Designing a minibinder against a GatB/YqeY domain protein

An asparagine sits among the nonpolar side chains of this largely helical site, offering a hydrogen bond on an otherwise greasy patch. It belongs to our target, a GatB/YqeY domain-containing protein from Sulfurimonas sp. All structures and binding effects here are computed from modelled interfaces, not measured.

Target sequence: MLLRETINQDVKTAMKAKDTKKRDALRLLTSAFKQIEVDERKELSDEDVIKIIQKQVKSRNDSIVQYKVAGRDDLMQVELDEIAFYMPYLPAQMSDEELSSAVSAIIQEVG

Starting binder, 92 residues: SAAAAEALSWALSSVEALVEALREVGGGPDADELLIRYARAIYSNFTRSHLRELLEAYERQLAEERRRNGGRPTIRARVLEIHIAEIRRQLR

Structure prediction before any mutation:
Amino acid sequence: MLLRETINQDVKTAMKAKDTKKRDALRLLTSAFKQIEVDERKELSDEDVIKIIQKQVKSRNDSIVQYKVAGRDDLMQVELDEIAFYMPYLPAQMSDEELSSAVSAIIQEVG
Amino acid sequence: SAAAAEALSWALSSVEALVEALREVGGGPDADELLIRYARAIYSNFTRSHLRELLEAYERQLAEERRRNGGRPTIRARVLEIHIAEIRRQLR
Repeated sequence: MLLRETINQDVKTAMKAKDTKKRDALRLLTSAFKQIEVDERKELSDEDVIKIIQKQVKSRNDSIVQYKVAGRDDLMQVELDEIAFYMPYLPAQMSDEELSSAVSAIIQEVG
Repeated sequence: SAAAAEALSWALSSVEALVEALREVGGGPDADELLIRYARAIYSNFTRSHLRELLEAYERQLAEERRRNGGRPTIRARVLEIHIAEIRRQLR
């Protein structure tokens, strides 16, 4: 099943469970998918969907930094909750080599 | 897979960005608290099976990081410690 279809199904599941925070967070993703399909006039592959999710999480991380600096822990928590709903859709399994490589790349960027 | 490695690299760089922002504002006394809240956000919706797999991988990486650095504290080790502790908390 395509990742986008899994996310669409999870919106329906969250709605039936009355999990309004999850439903609304996932609807932000599906709205982004629709907007990009319209703007770019193409069907989204799973690779495209992953990149869109990554961008959505990056935007929320940037907001978290700003809200922390501003002392707005209430708004920071909203961003953290949305990240929690998005992260499981990114590929969850990493080999030791993949994890080590990813951490090394981050250290190099900082260092 | 390349997509999986890229997603994890991105996730870890997000934690690093938070650490750097905290350092810029004077290394706030709550740096560890924010890292813990971030880890909690990340792992609260993973399946238990995925959490167990991540735990095993992170424990191996932490052991290697400590060996490479003679047990001296590093940012990478601290991030791994916090993520491991949160996964263990959720699996209890």

The asparagine is the target's Asn61, and the binder faces the site mainly with its first two helices. Each mutant alters the binder and is compared with the parent sequence, the best design so far.

We begin with A4R/A5P. Ala4, in the binder's opening loop, rests on the target's Pro91, and Ala5, starting helix 1, grazes its Met94. The change is predicted to hurt badly. No reliable pose emerges, and the effects of the added charge and the stiffer backbone cannot be separated.

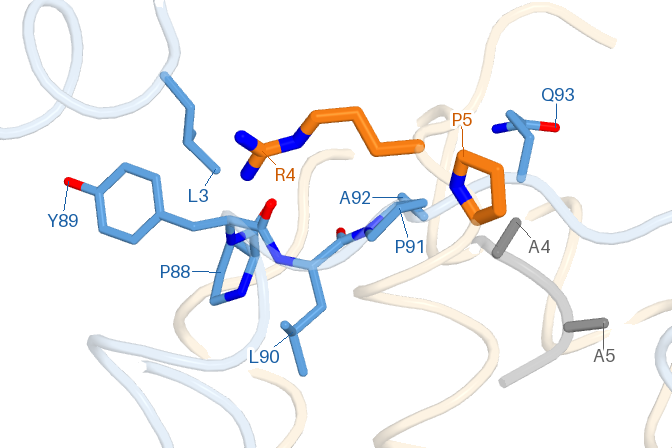
A4R/A5P near the target's Pro91 and Ala92, with old side chains gray, new ones orange and target residues blue. Each close-up shows one of several predicted models, with close polar atoms joined by dashes; a bond that most other predictions lack is treated as absent in the text.

L12F/R76M alters binder helices 1 and 4, where neither residue keeps contact with the target. The mutant's predicted affinity sinks far below the parent's. Its placement is uncertain, and the contacts do not explain why.

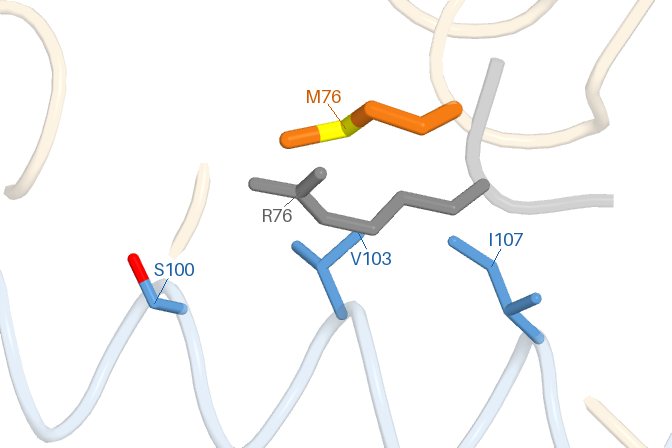
R76M with the target's Ser100, Val103 and Ile107.

R37S replaces a helix 2 arginine that forms a salt bridge with the target's Asp73, hydrogen-bonds to Gln77 and leans on Leu80. Of the two, parent and mutant, the better predicted binder is the parent. The mutant has no dependable pose; serine may be too short to reach a partner.

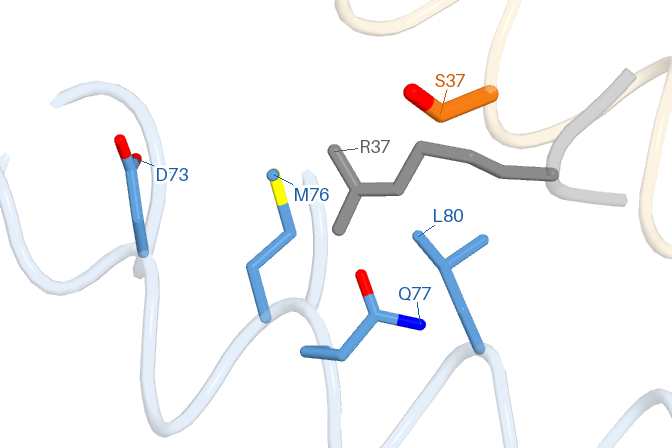
R37S with the target's Asp73, Gln77 and Leu80.

In L8K/Y38T, the binder's Leu8 starts against the target's Leu99, while its Tyr38 hydrogen-bonds to Asn61 and covers Leu80. The change seems to hurt predicted binding greatly. No convincing complex forms. Threonine lacks tyrosine's reach and lysine adds charge at a nonpolar contact, so either could be responsible.

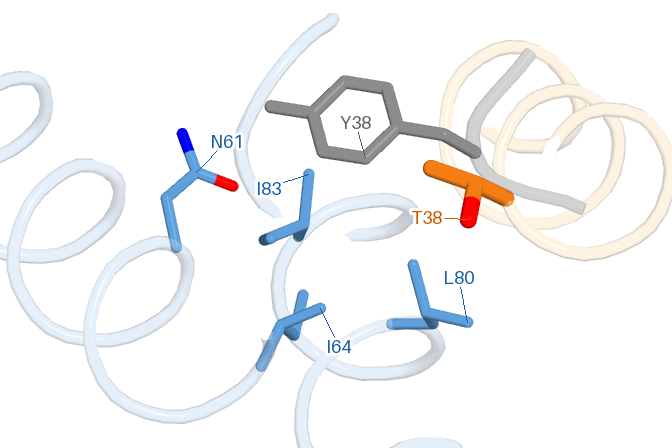
Y38T with the target's Asn61, Ile64, Leu80 and Ile83.

Now take A5P alone, at the alanine that brushes the target's Met94. Predicted affinity falls far below the parent's. The pose is again unresolved. In this parent, proline may constrain the backbone awkwardly where it approaches the target.

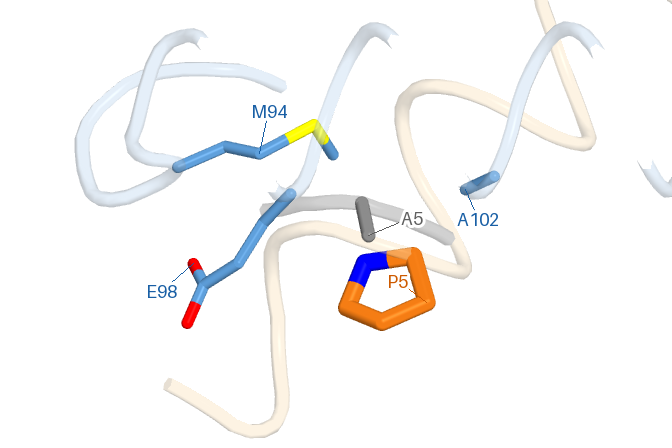
A5P with the target's Met94, Glu98 and Ala102.

S14H enlarges a helix 1 serine that just reaches the target's Asn61. Of the two sequences, the parent is expected to bind better. The mutant cannot be placed reliably, perhaps because a ring crowds this spot.

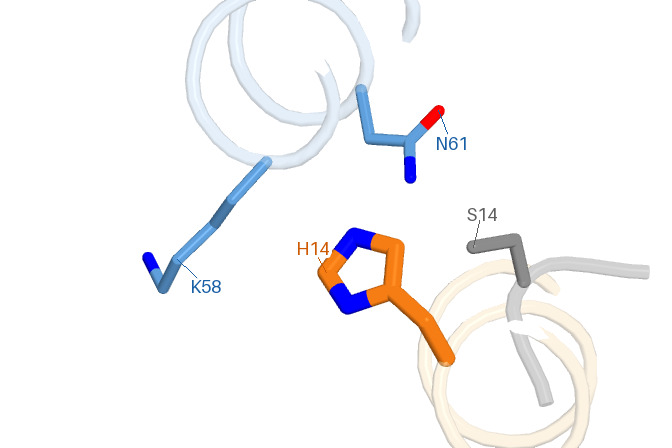
S14H with the target's Lys58 and Asn61.

Next comes A3V/A7G/H50T. The binder's Ala3 has no regular partner, its Ala7 lies against the target's Leu90, and its His50, in helix 3, skims Gln93. The change is predicted to help, and this mutant becomes the parent sequence. None of the new residues holds a contact, the binder shifts, and its Ala21 leaves the target's Val65. The contacts do not explain the gain.

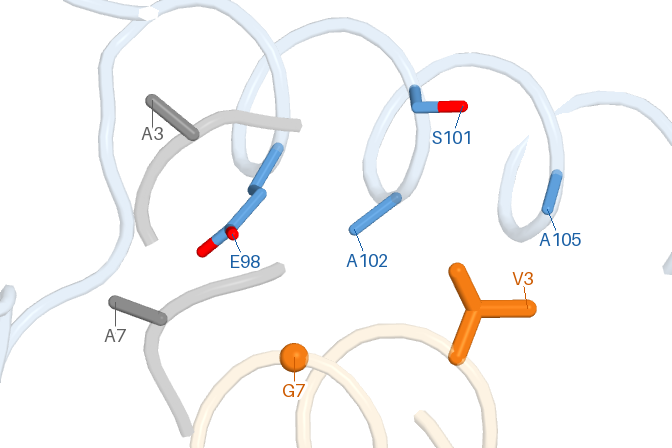
A3V/A7G with the target's Glu98, Ser101, Ala102 and Ala105.

In S1G/L22Q/L34I, the binder's Ser1 is free, its Leu22 meets the target's Lys68, and its Leu34 meets Ile64 and Met76. Computed affinity drops below the parent's. In a shifted pose, Gln22 only grazes Lys68, and Ile34 trades its former partners for that lysine. Poorer nonpolar packing is a plausible cause, though no mutation is isolated.

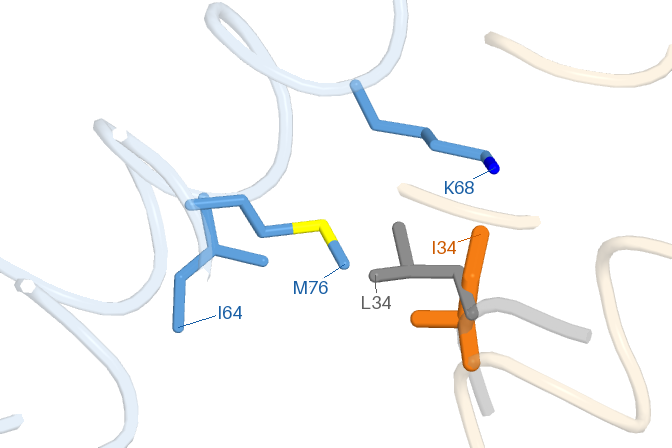
L34I with the target's Ile64, Lys68 and Met76.

R37Q revisits the arginine that engages the target's Asp73, Gln77 and Leu80. Here the better predicted binder is the mutant, which becomes the parent sequence. The pose adjusts, the binder's Gln37 hydrogen-bonds to the target's Lys68, and its Leu34 leaves Met76. The original salt bridge thus appears dispensable. Glutamine probably works because it reaches farther than serine and, unlike arginine, can accept a hydrogen bond from lysine.

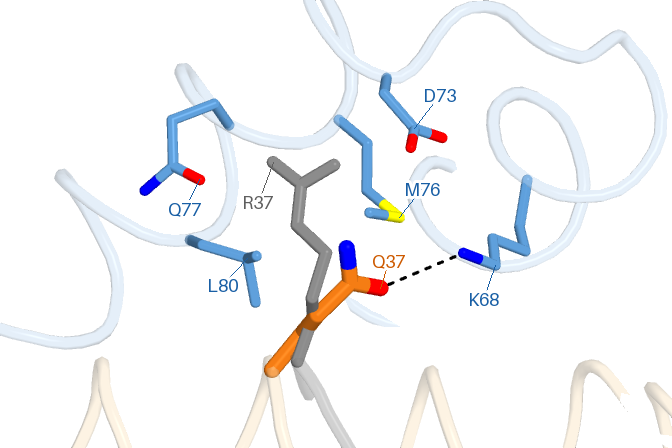
R37Q with the target's Lys68, Asp73, Met76, Gln77 and Leu80.

A4S/A17D/L34M changes two alanines currently without partners and the leucine beside the target's Ile64. The change seems to hurt modelled binding. As the binder moves, its Ser4 brushes the target's loop around Pro91, Asp17 stays free, and Met34 spans the target's Ile64, Lys68 and Met76. However, Lys68 loses its salt bridge to the binder's Glu33 and its hydrogen bond to Gln37. That may outweigh both the extra packing and Glu33's retreat from the target's like-charged Asp73.

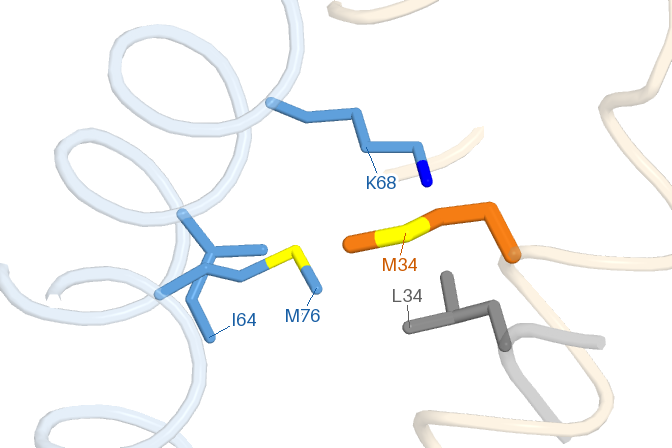
L34M with the target's Ile64, Lys68 and Met76.

In A4Y/L8R/S44A, the binder's Ala4 and Leu8 now lack steady contacts, and its Ser44 lightly meets the target's Ala84. Predicted affinity slips below the parent's. The pose moves, setting Tyr4 against the target's Ala92 and Arg8 loosely by Gln93, Met94 and Leu99, while Ala44 still grazes Ala84. These contacts offer no clear cause.

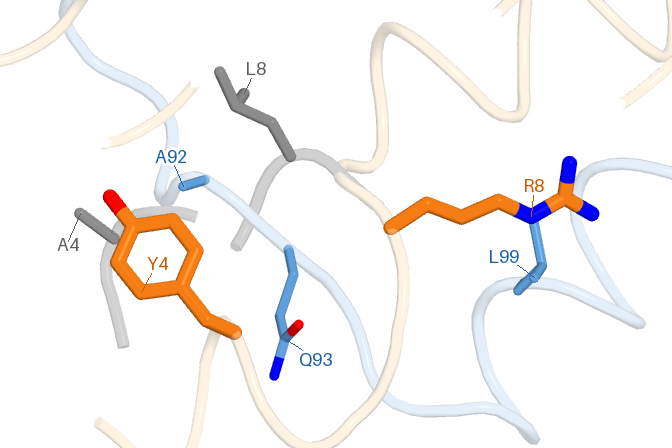
A4Y/L8R with the target's Ala92, Gln93 and Leu99.

L18F replaces a helix 1 leucine nestled among the target's Asn61, Ile64 and Val65. Of the two, the parent is by far the better predicted binder. Phe18 only skims Val65, and the displaced binder loses Gln37's hydrogen bond, although its Trp10 gains the target's Met87. The rigid ring probably cannot fit where leucine does.

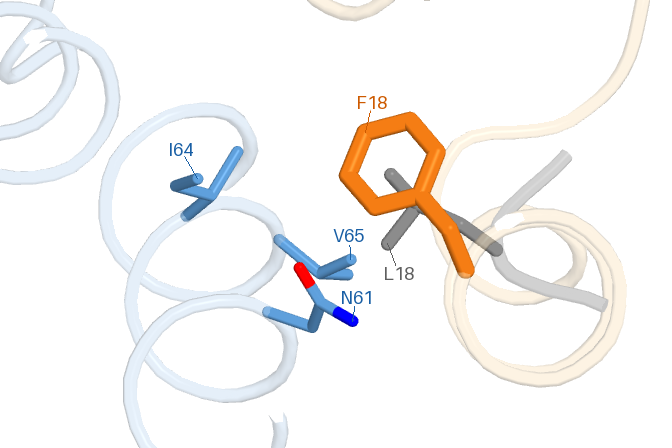
L18F with the target's Asn61, Ile64 and Val65.

A41F alters a helix 2 alanine sitting against the target's Leu80. The change is predicted to hurt severely. No trustworthy pose remains, suggesting that the helices lie too close here to admit a ring.

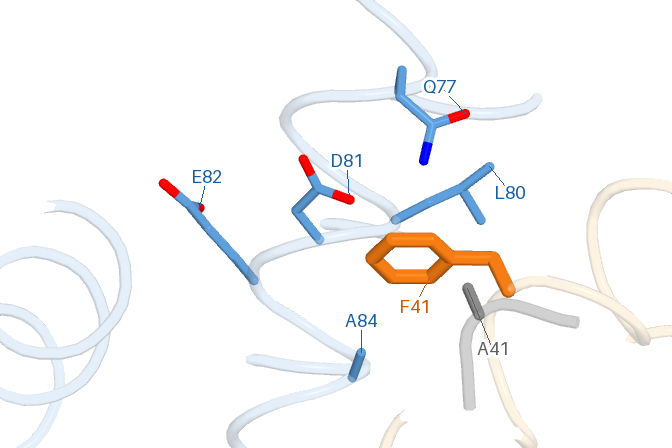
A41F with the target's Gln77, Leu80, Asp81 and Ala84.

In A5P/A11L, the binder's Ala5 is now clear of the target, and its Ala11 touches the target's Met87. Predicted affinity rises far above the parent's, and both mutations are carried forward. Pro5 makes no contact, Leu11 stays against Met87, and the binder's Ala4 gains the target's Met94. Leucine may fill the space better, while proline, often tolerated at a helix start, may suit this pose. Neither can take sole credit, and the earlier A5P result evidently depends on context.

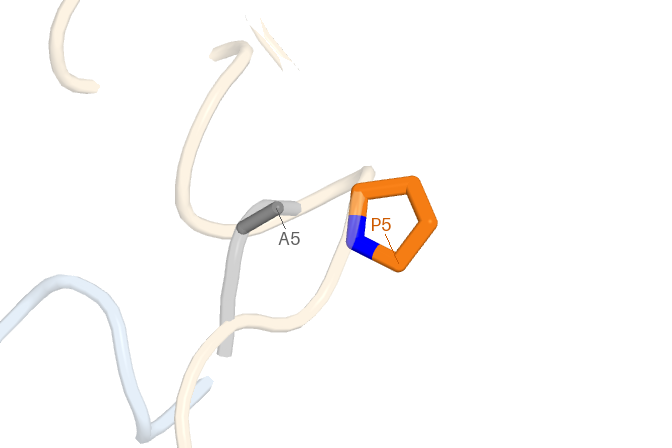
A5P, with no target residue near enough to draw.

W10M/L22A/F46K changes three nonpolar binder residues. Trp10 covers the target's Gln54, Val57 and Leu90, Leu22 meets Lys68, and Phe46, in a loop, lies across Met87, Pro88 and Pro91. Of the two sequences, the parent is expected to bind far better. The mutant finds no settled pose, probably because so much packing surface disappears together.

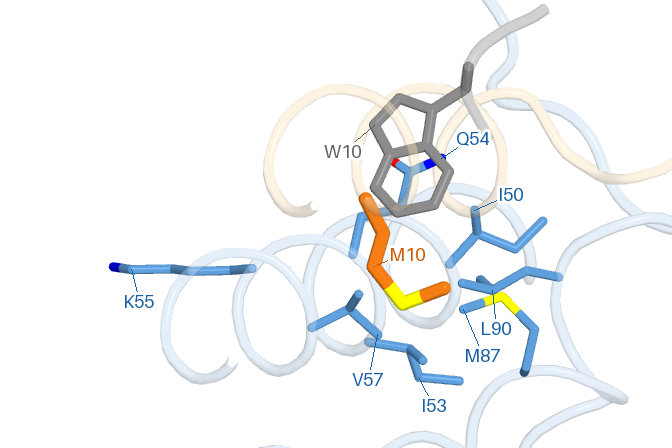
W10M with the target's Gln54, Val57, Met87 and Leu90.

L18D/A21R alters the binder's Leu18, against the target's Asn61 and Val65, and its Ala21, again touching Val65. The change seems very damaging to predicted binding. Asp18 still meets Val65 but lies near the target's negative Asp62, and Arg21 merely brushes Val65 and Gln66. The binder shifts, gaining contacts elsewhere but losing those of its Ala4, Leu22 and Leu34. Repulsion and charge on a nonpolar patch are likely contributors.

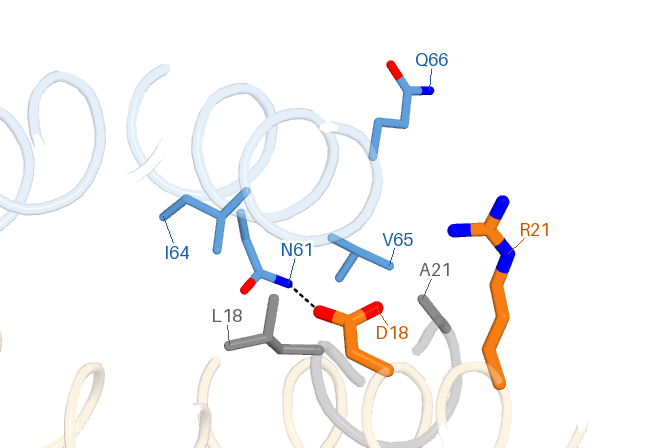
L18D/A21R with the target's Asn61, Ile64, Val65 and Gln66.

The best design overall carries A3V/A5P/A7G/A11L/R37Q/H50T. It is predicted to bind far better than the start, with a confidently modelled interface.

Final binder: SAVAPEGLSWLLSSVEALVEALREVGGGPDADELLIQYARAIYSNFTRSTLRELLEAYERQLAEERRRNGGRPTIRARVLEIHIAEIRRQLR

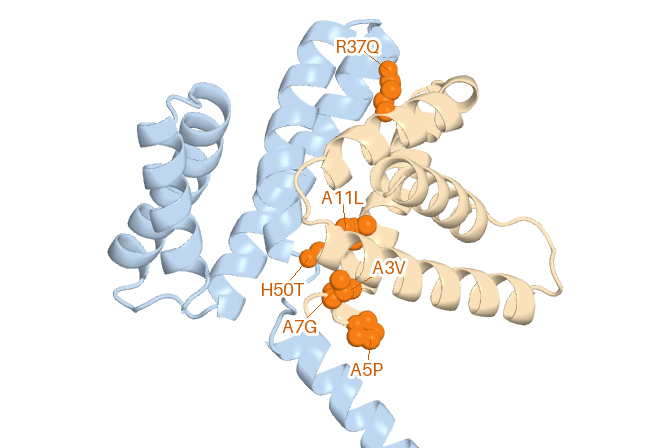
The final complex, with the target pale blue, the binder pale orange and side chains that differ from the start as orange spheres.

What does this target want? The predictions favor a nonpolar core fitted by size. The binder's Trp10 covers the target's Val57 and Leu90, while its Leu11, Ile42 and Phe46 surround Met87. Binder position 18 suits leucine against Val65, position 41 a small residue against Leu80, and positions 22 and 34 retain leucines beside the target's Lys68 and Ile64.

The favored design also supplies polar partners. Its Tyr38 hydrogen-bonds to the target's Asn61 while covering Ile64, Leu80 and Ile83, and its Glu33 and Gln37 engage the target's Lys68. Its Asn45 bonds to the backbone of the target's Ala84, and its opening loop pairs with the backbone of Pro91 and Ala92.

The predictions argue against rings at binder positions 14, 18 and 41, and against a side chain as short as serine at 37. Less directly, since the evidence comes from combined mutations, they discourage charge against the target's Val65, stripping out the binder's aromatic residues, and losing the bonds to the target's Lys68.